The target is an ester cyclase from Dyadobacter. The site spans helices carrying Y66, E69 and L70, strands carrying I96, V98, F114 and W131 to I133, and loops that include P53, H54 and the terminal I134.

Target sequence: MNNMAMLKAHHAESQSNPDVDLVVKYLDRVWNQKRFAELSVYLDDDYIDHSMPHVSVRNKDGLLLYLHELTRTVSHTTEIVGLTTLGELVICHIRISVSAVCMTDEVSGRAEVFYGYRTFRMCNGKIAEHWEII

The binder is a nanobody, which starts as: QVKLQQSGGGLVQPGGSLRLSCAASESLPDFKTGGWYRQAPGNQRELVATIEYMGFPYYADSVKGRFTISRDNAKNTVYLQMNNLEPGDTAVYYCNLRRNRLIGPAEDYWGQGTQVTVSS

Folding the sequences together gives this model.
């Protein structure tokens, strides 16, 4: 399934919930397309990221550092393979493809695939909290 | 109950090397991160290094370039290779495994601790 087919499937769901629309755009534009300057378009000022490894980086600044370092060390793509909502939560079933990046920014080695979930709590049209299970 | 068994450590001279191991009783891919912390007498426990399920490592500034964290999923083991050791690296080293949940607080599991002593 290509990115356009995935977007069309999630667009049908998102027409009834603008929070879904925002989460889908966030994963695509920030995580997949590396548009880190757009982070504050999607994330609340008091954003809490429970998926970060220690308390000092469970905020927007910590996520930004993480994304820069992740992109420097691996090539990664997130696909939404399922999505549901529960109250103010958007729960994404995801497929992550990961390959190591060498010093020349070329992908080295075989891609490794992970399946898991990202849970987003929405507040006032922005993402306020995030959890990840892999 | 997740159990972590540490091994390695000991006494070494400055500039020496040690490799710490942490074997888990459960499968490593079930954990978001594996990591190493250290605590010197009179100090708080501090982060040394972590490695997440995608293989992305994080290092404290004080050990960057000298320490390497890795994992072997077939052996359910997390490793810390420590090179160019300095007296300031003297501490008890604790391994940690962290399991995230769909919603709510993560679960942390700790090893028993391994003494590393660097003396001239």
């Amino acid at each position: 399934m290509n990115n356009m087919a995935m977007l069309k499937a999630h667009h049908a769901e998102s027409q009834s919930n603008p929070d879904v629309d925002l989460v889908v755009k966030y994963l695509d534009r920030v995580w997949n397309q590396k548009r880190f300057a757009e982070l504050s378009v999607y994330l609340d000022d008091d954003y809490i990221d429970h998926s970060m490894p220690h308390v000092s980086v469970r905020n927007k600044d910590g996520l930004l550092l993480y994304l820069h370092e992740l992109t420097r060390t691996v090539s990664h793509t997130t696909e939404i393979v399922g999505l549901t909502t529960l109250g103010e939560l958007v729960i994404c079933h995801i497929r992550i493809s990961v390959s190591a990046v060498c010093m020349t920014d070329e992908v080295s080695g075989r891609a490794e695939v992970f399946y898991g979930y990202r849970t987003f709590r929405m507040c006032n049209g922005k993402i306020a909290e995030h959890w990840e299970i892999i | 109950q997740v159990k972590l068994q540490q091994s390695g450590g000991g006494l070494v001279q400055p500039g020496g090397s040690l490799r710490l191991s942490c074997a888990a009783s459960e499968s490593l891919p079930d954990f978001k991160t594996g990591g190493w912390y250290r605590q010197a007498p009179g100090n708080q426990r501090e982060l040394v290094a972590t490695i997440e399920y995608m293989g992305f490592p994080y290092y404290a500034d004080s050990v960057k370039g000298r320490f390497t964290i890795s994992r072997d999923n077939a052996k359910n083991t997390v490793y810390l290779q420590m090179n160019n050791l300095e007296p300031g690296d003297t501490a008890v080293y604790y391994c940690n495994l962290r399991r995230n949940r769909l919603i709510g607080p993560a679960e942390d599991y700790w090893g028993q601790g391994t003494q590393v002593t660097v003396s001239s």

All structures and binding outcomes here come from computation, and none has been measured. Residues are numbered sequentially along each chain, not by an antibody scheme. Each variant is made from the best design so far, called the template, and compared with it.

What happens to predicted binding when the binder carries K32H and G34A in CDR1 and Y58W in CDR2? It improves greatly, and this variant becomes the template. The starting design cannot be placed reliably on the target, whereas now binder H32 rests against target E132. Neither A34 nor W58 makes a lasting contact, though they could shape the loops, so the credit cannot be divided.

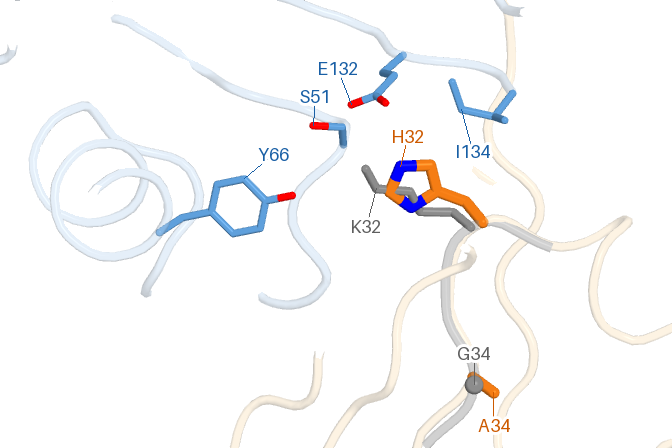
K32H and G34A are shown near target S51, Y66, E132 and I134, with old side chains gray, new ones orange and target residues blue. Here and below, any dashes link polar atoms that lie close in one sampled model; the text follows the consensus of the predictions, so the two can differ.

Weaker or stronger: the binder with Y53G in CDR2 and G104F in CDR3? Much weaker, by prediction, with no reliable placement left. In the template, binder Y53 lies against target F114 and I134 and hydrogen-bonds to E132, while the backbone of binder G104 bonds to target W131. Removing the tyrosine ring or crowding the glycine's position could each be responsible.

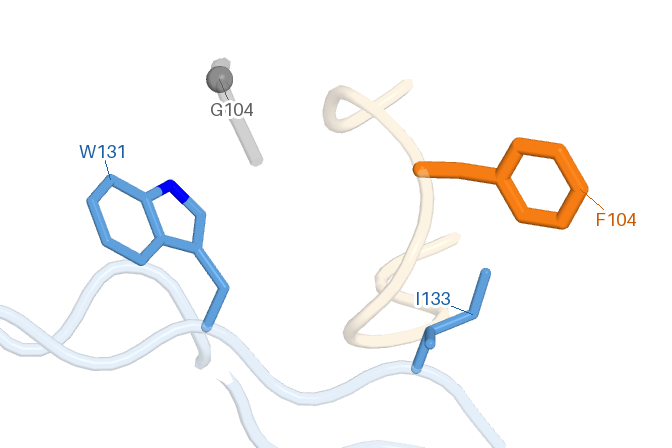
G104F is shown near target W131 and I133, with the variant laid onto the earlier design's pose.

How does the variant with R101K and L102G, both in CDR3, compare with the template in predicted affinity? It outperforms the template and replaces it. Binder residue 101 only grazes the target before and after. G102 gives up the leucine's contact with target Y117 and a backbone bond to T119, and just brushes W131 and I133. Among other changes, binder Y53 gains contact with target I96 and E132, and binder M54 trades target F114 for L70. A more flexible CDR3 may let CDR2 settle better.

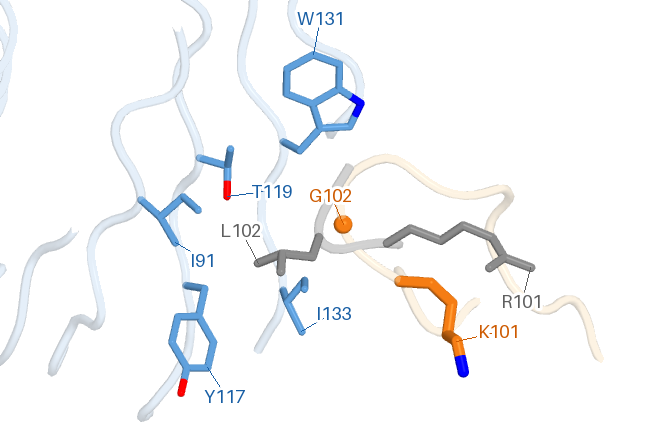
L102G and R101K are shown near target I91, Y117, T119, W131 and I133.

What happens to binding with E52V and M54V in CDR2 and I103F in CDR3? It is predicted to deteriorate sharply. Binder V52 cannot make the glutamate's hydrogen bond to target Y66, and the short V54 hardly reaches target L70 and V98, which methionine contacts well. Binder F103 keeps target L89 and W131, but binder W58 leaves target P53 and H54. The loosened CDR2 is a plausible cause.

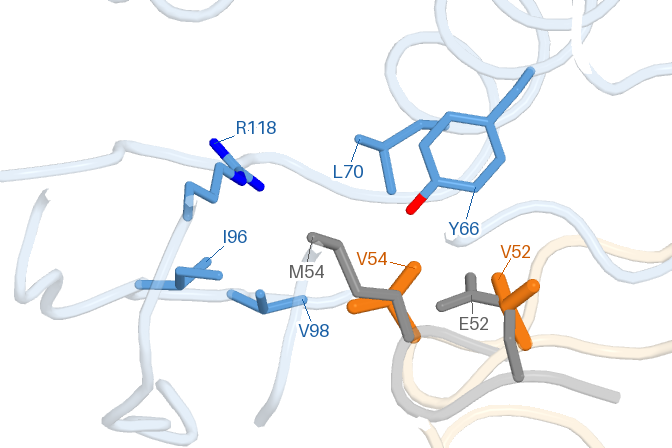
M54V and E52V are shown near target Y66, L70, I96, V98 and R118.

Weaker or stronger: the binder with H32N in CDR1? The prediction is much weaker. Asparagine keeps the hydrogen bond to target E132 but loses the histidine's close fit against S51, E132 and I134. The binder repositions, and its Y53 comes away from target I96 and E132. The ring seems to supply something that a hydrogen bond alone cannot.

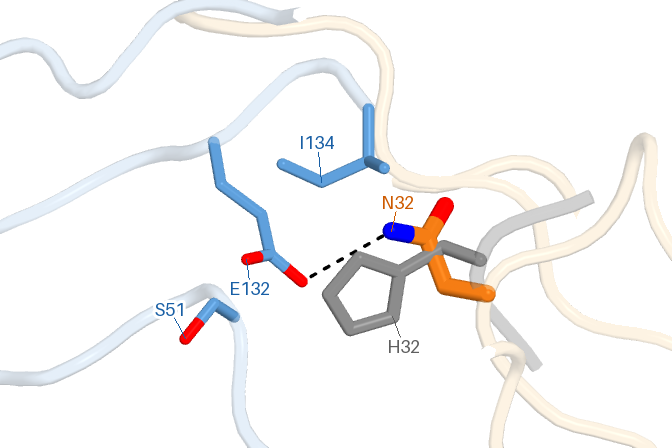
H32N is shown near target S51, E132 and I134.

How does I103F alone, in CDR3, compare in predicted affinity? It falls short of the template. Binder I103 lies against target L89 and W131, whereas this time phenylalanine meets L89 and T119, perhaps because its larger ring fits poorly beside the tryptophan. The loss is milder than when E52V and M54V accompany it, which suggests that pair does harm of its own.

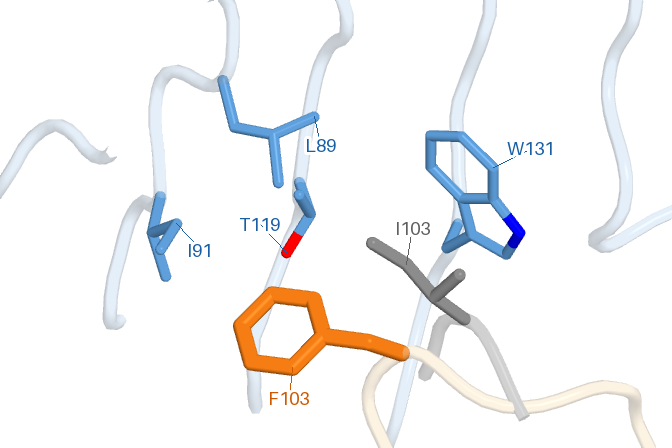
I103F is shown near target L89, I91, T119 and W131.

What happens to binding when CDR2 carries E52D? It is predicted to improve, and the edit joins the template. Both acids lie against target Y66 and hydrogen-bond to it, so the contacts do not explain the gain. The shorter aspartate may hold the same bond with less freedom of movement to give up.

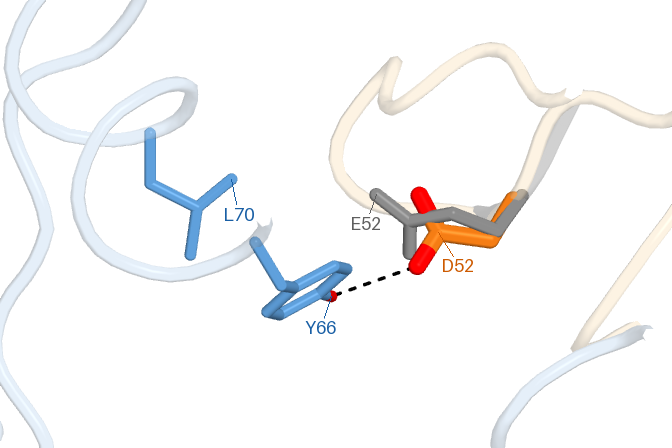
E52D is shown near target Y66 and L70.

Weaker or stronger: the binder with A106S in CDR3? Neither, as modelled, and the template stays. Alanine and serine both lack any lasting contact with the target, so the added hydroxyl apparently has little to act on.

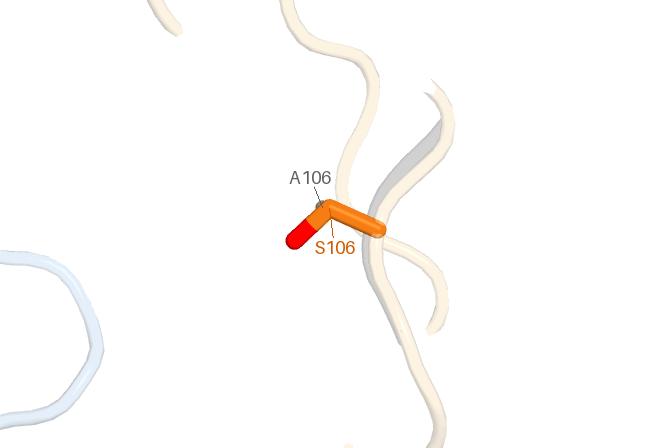
A106S is shown with no target residue close enough to be drawn.

Where does the Y53N variant, edited in CDR2, stand in predicted affinity? It falls far below the template. Binder Y53 fits against target I96, F114, E132 and I134 and hydrogen-bonds to E132, whereas asparagine offers only a bond to the backbone of I134. The binder moves, and its M54 swaps target L70 and V98 for F114 and I134. A small polar group seems unable to replace the ring on this largely hydrophobic surface.

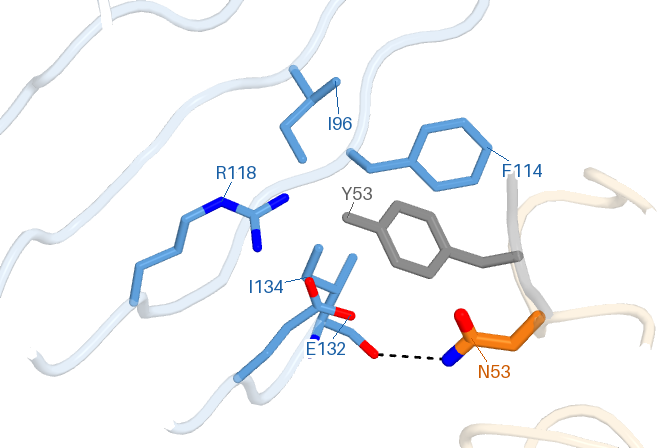
Y53N is shown near target I96, F114, R118, E132 and I134.

What happens to binding with I103V in CDR3? It is predicted to deteriorate badly. Valine still meets target L89 and W131, although binder D52 loses its snug contact with target Y66. These contacts hardly explain so large a drop. With phenylalanine also losing, the position may be sensitive to exact size and shape.

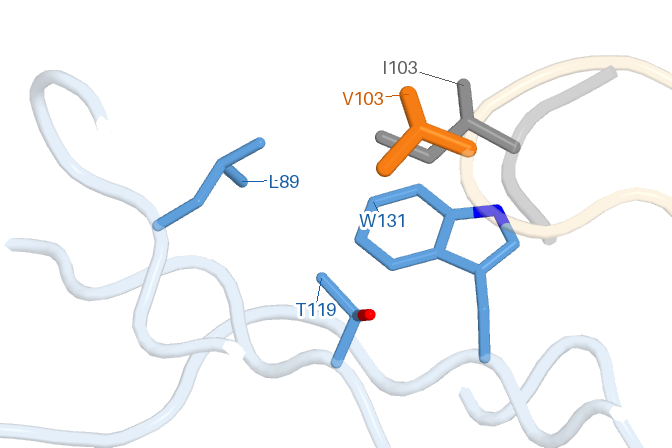
I103V is shown near target L89, T119 and W131.

Weaker or stronger: the binder with H32K in CDR1, T50L in CDR2 and G102V in CDR3? Far weaker, in the model. Binder K32 forms a salt bridge with target E132 and keeps S51, but lacks the histidine's fit against E132 and I134. Binder L50 meets target P53 as threonine does. Binder V102 gains target I133, while neighbouring I103 loses target L89. No single edit can be blamed, but the salt bridge does not rescue the combination.

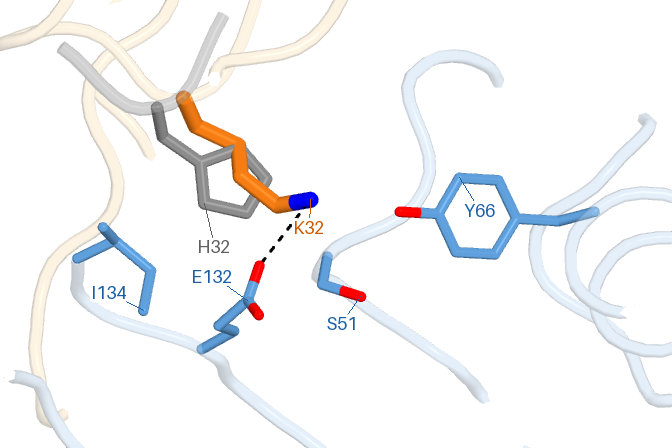
H32K is shown near target S51, Y66, E132 and I134.

How does M54L in CDR2, together with G102A and I103L in CDR3, compare in predicted affinity? It falls well short of the template. Binder L54 keeps target L70 and V98 but exchanges I96 for F114. Binder A102 settles against target I133, and binder L103 keeps target L89 but loses W131. Each edit is chemically mild, so shape may matter here beyond hydrophobicity.

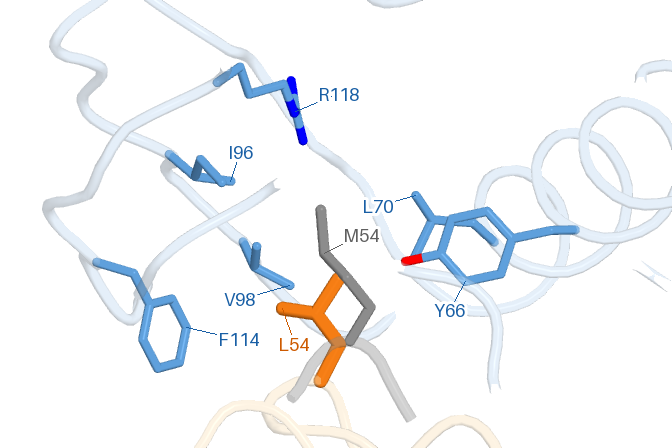
M54L is shown near target Y66, L70, I96, V98, F114 and R118.

What happens to binding when CDR2 carries Y53H? A steep decline is predicted. Histidine touches target I134 and bonds to its backbone, but gives up the tyrosine's contacts with I96, F114 and E132. The binder moves, pulling its M54 off target L70 and V98. Aromatic character alone seems insufficient, and tyrosine's length and hydroxyl may both matter.

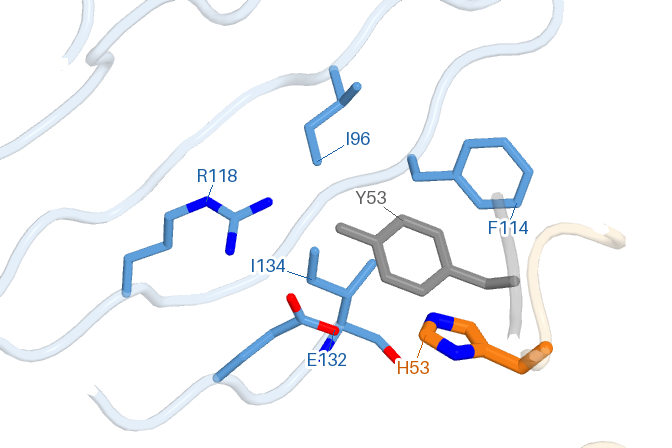
Y53H is shown near target I96, F114, R118, E132 and I134.

Weaker or stronger: the binder with D52H, Y53T and F56G, all in CDR2? It is computed to be much weaker. Binder H52 keeps target Y66 and adds a hydrogen bond to E132, but binder T53 only skims target F114. Binder G56 bonds through its backbone to target T73, in place of the phenylalanine's contact with Y66 and E69. The binder sits differently, and the new bonds apparently cannot repay the lost aromatic surface.

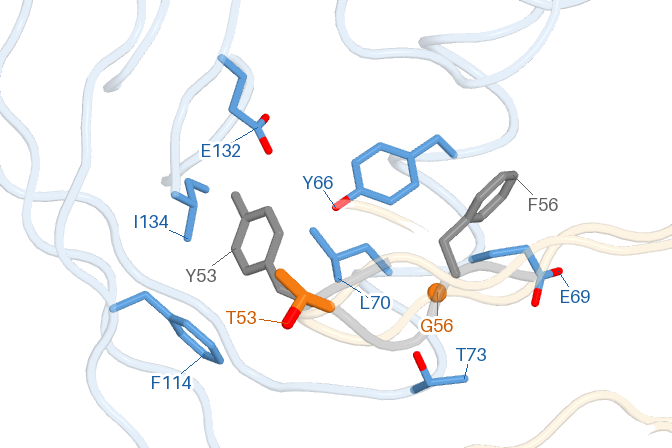
Y53T and F56G are shown near target Y66, E69, L70, T73, F114, E132 and I134.

How does the variant with P29L in CDR1, P57T in CDR2 and P105K in CDR3 compare in predicted affinity? It outperforms the template, and all three edits are carried forward. Binder L29 rests on target F114, which proline only grazes, while T57 and K105 make no lasting contact. Binder Y53 and W58 gain hydrogen bonds to target R118 and S56 respectively, and binder N100 gains target I133, though binder I103 loses target L89. Binder R98 is also no longer near the like charge of target R58. Either the leucine's contact or loops freed of proline could account for the gain.

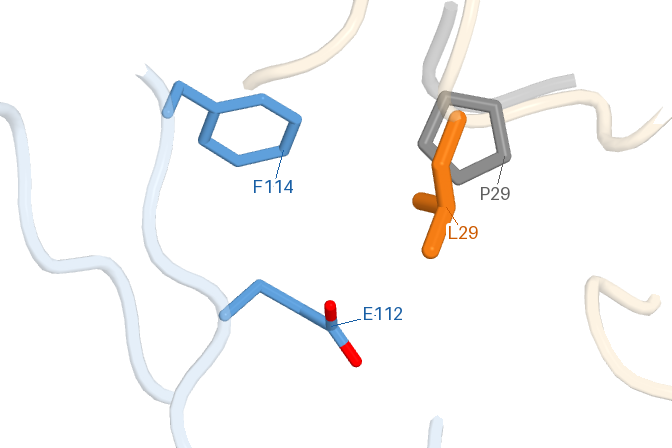
P29L is shown near target E112 and F114.

What happens to binding with N100T in CDR3? It is predicted to stay level, and the template keeps N100. Both residues hydrogen-bond to the backbone of target E132. Threonine trades contact with target I133 for a bond to the backbone of I134, apparently an even exchange.

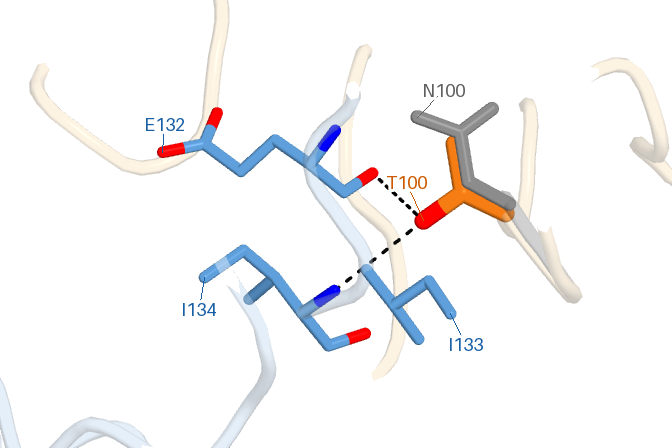
N100T is shown near target E132, I133 and I134.

Weaker or stronger: the binder with L29Y in CDR1 and M54D and W58H in CDR2? Far weaker, by prediction, and it can no longer be placed reliably. In the template, binder L29 meets target F114, binder M54 nestles among target Y66, L70, H76, I96 and V98, and binder W58 covers target P53, H54 and V57. Putting a charge in the methionine's mostly hydrophobic pocket is probably costly, though the other edits may contribute.

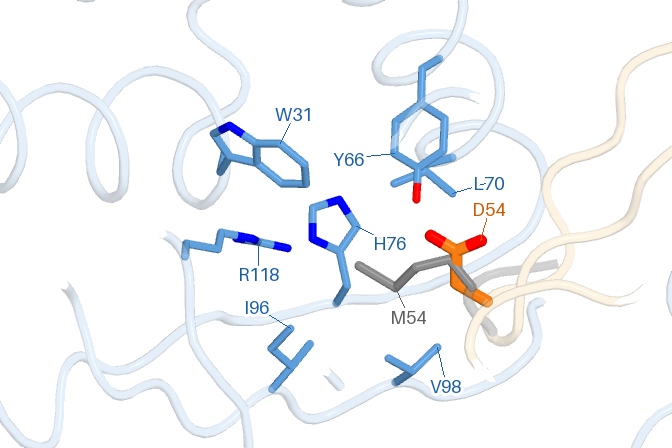
M54D is shown near target W31, Y66, L70, H76, I96, V98 and R118, with the variant laid onto the earlier design's pose.

The best design overall carries P29L, K32H, G34A, E52D, P57T, Y58W, R101K, L102G and P105K. Its modelled interface is confident, and it is predicted to bind far better than the start.

Final sequence: QVKLQQSGGGLVQPGGSLRLSCAASESLLDFHTAGWYRQAPGNQRELVATIDYMGFTWYADSVKGRFTISRDNAKNTVYLQMNNLEPGDTAVYYCNLRRNKGIGKAEDYWGQGTQVTVSS

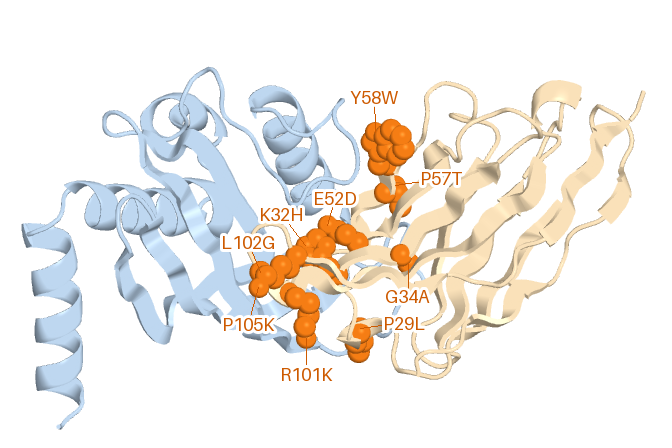
The whole final complex is shown with the target pale blue, the binder pale orange and side chains that differ from the start as orange spheres.

The predictions favor an interface centred on CDR2. Single edits support tyrosine at binder 53, against target I96, F114 and I134 and bonded to R118 and E132. They also support histidine at 32 beside target E132, aspartate at 52 bonded to target Y66, and isoleucine at 103 against target W131. At binder 100, asparagine or threonine serves to bond the target backbone.

Evidence from combined edits is less direct. It favors methionine at binder 54 among target L70, I96 and V98, phenylalanine at 56 against target Y66 and E69, tryptophan at 58 over target P53 and H54, leucine at 29 on target F114, and glycine at 102 and 104.

The predictions argue against shrinking the rings at binder 32 and 53, resizing 103, putting a branched or charged side chain at 54, or trading well-fitted aromatic surface for extra polar bonds.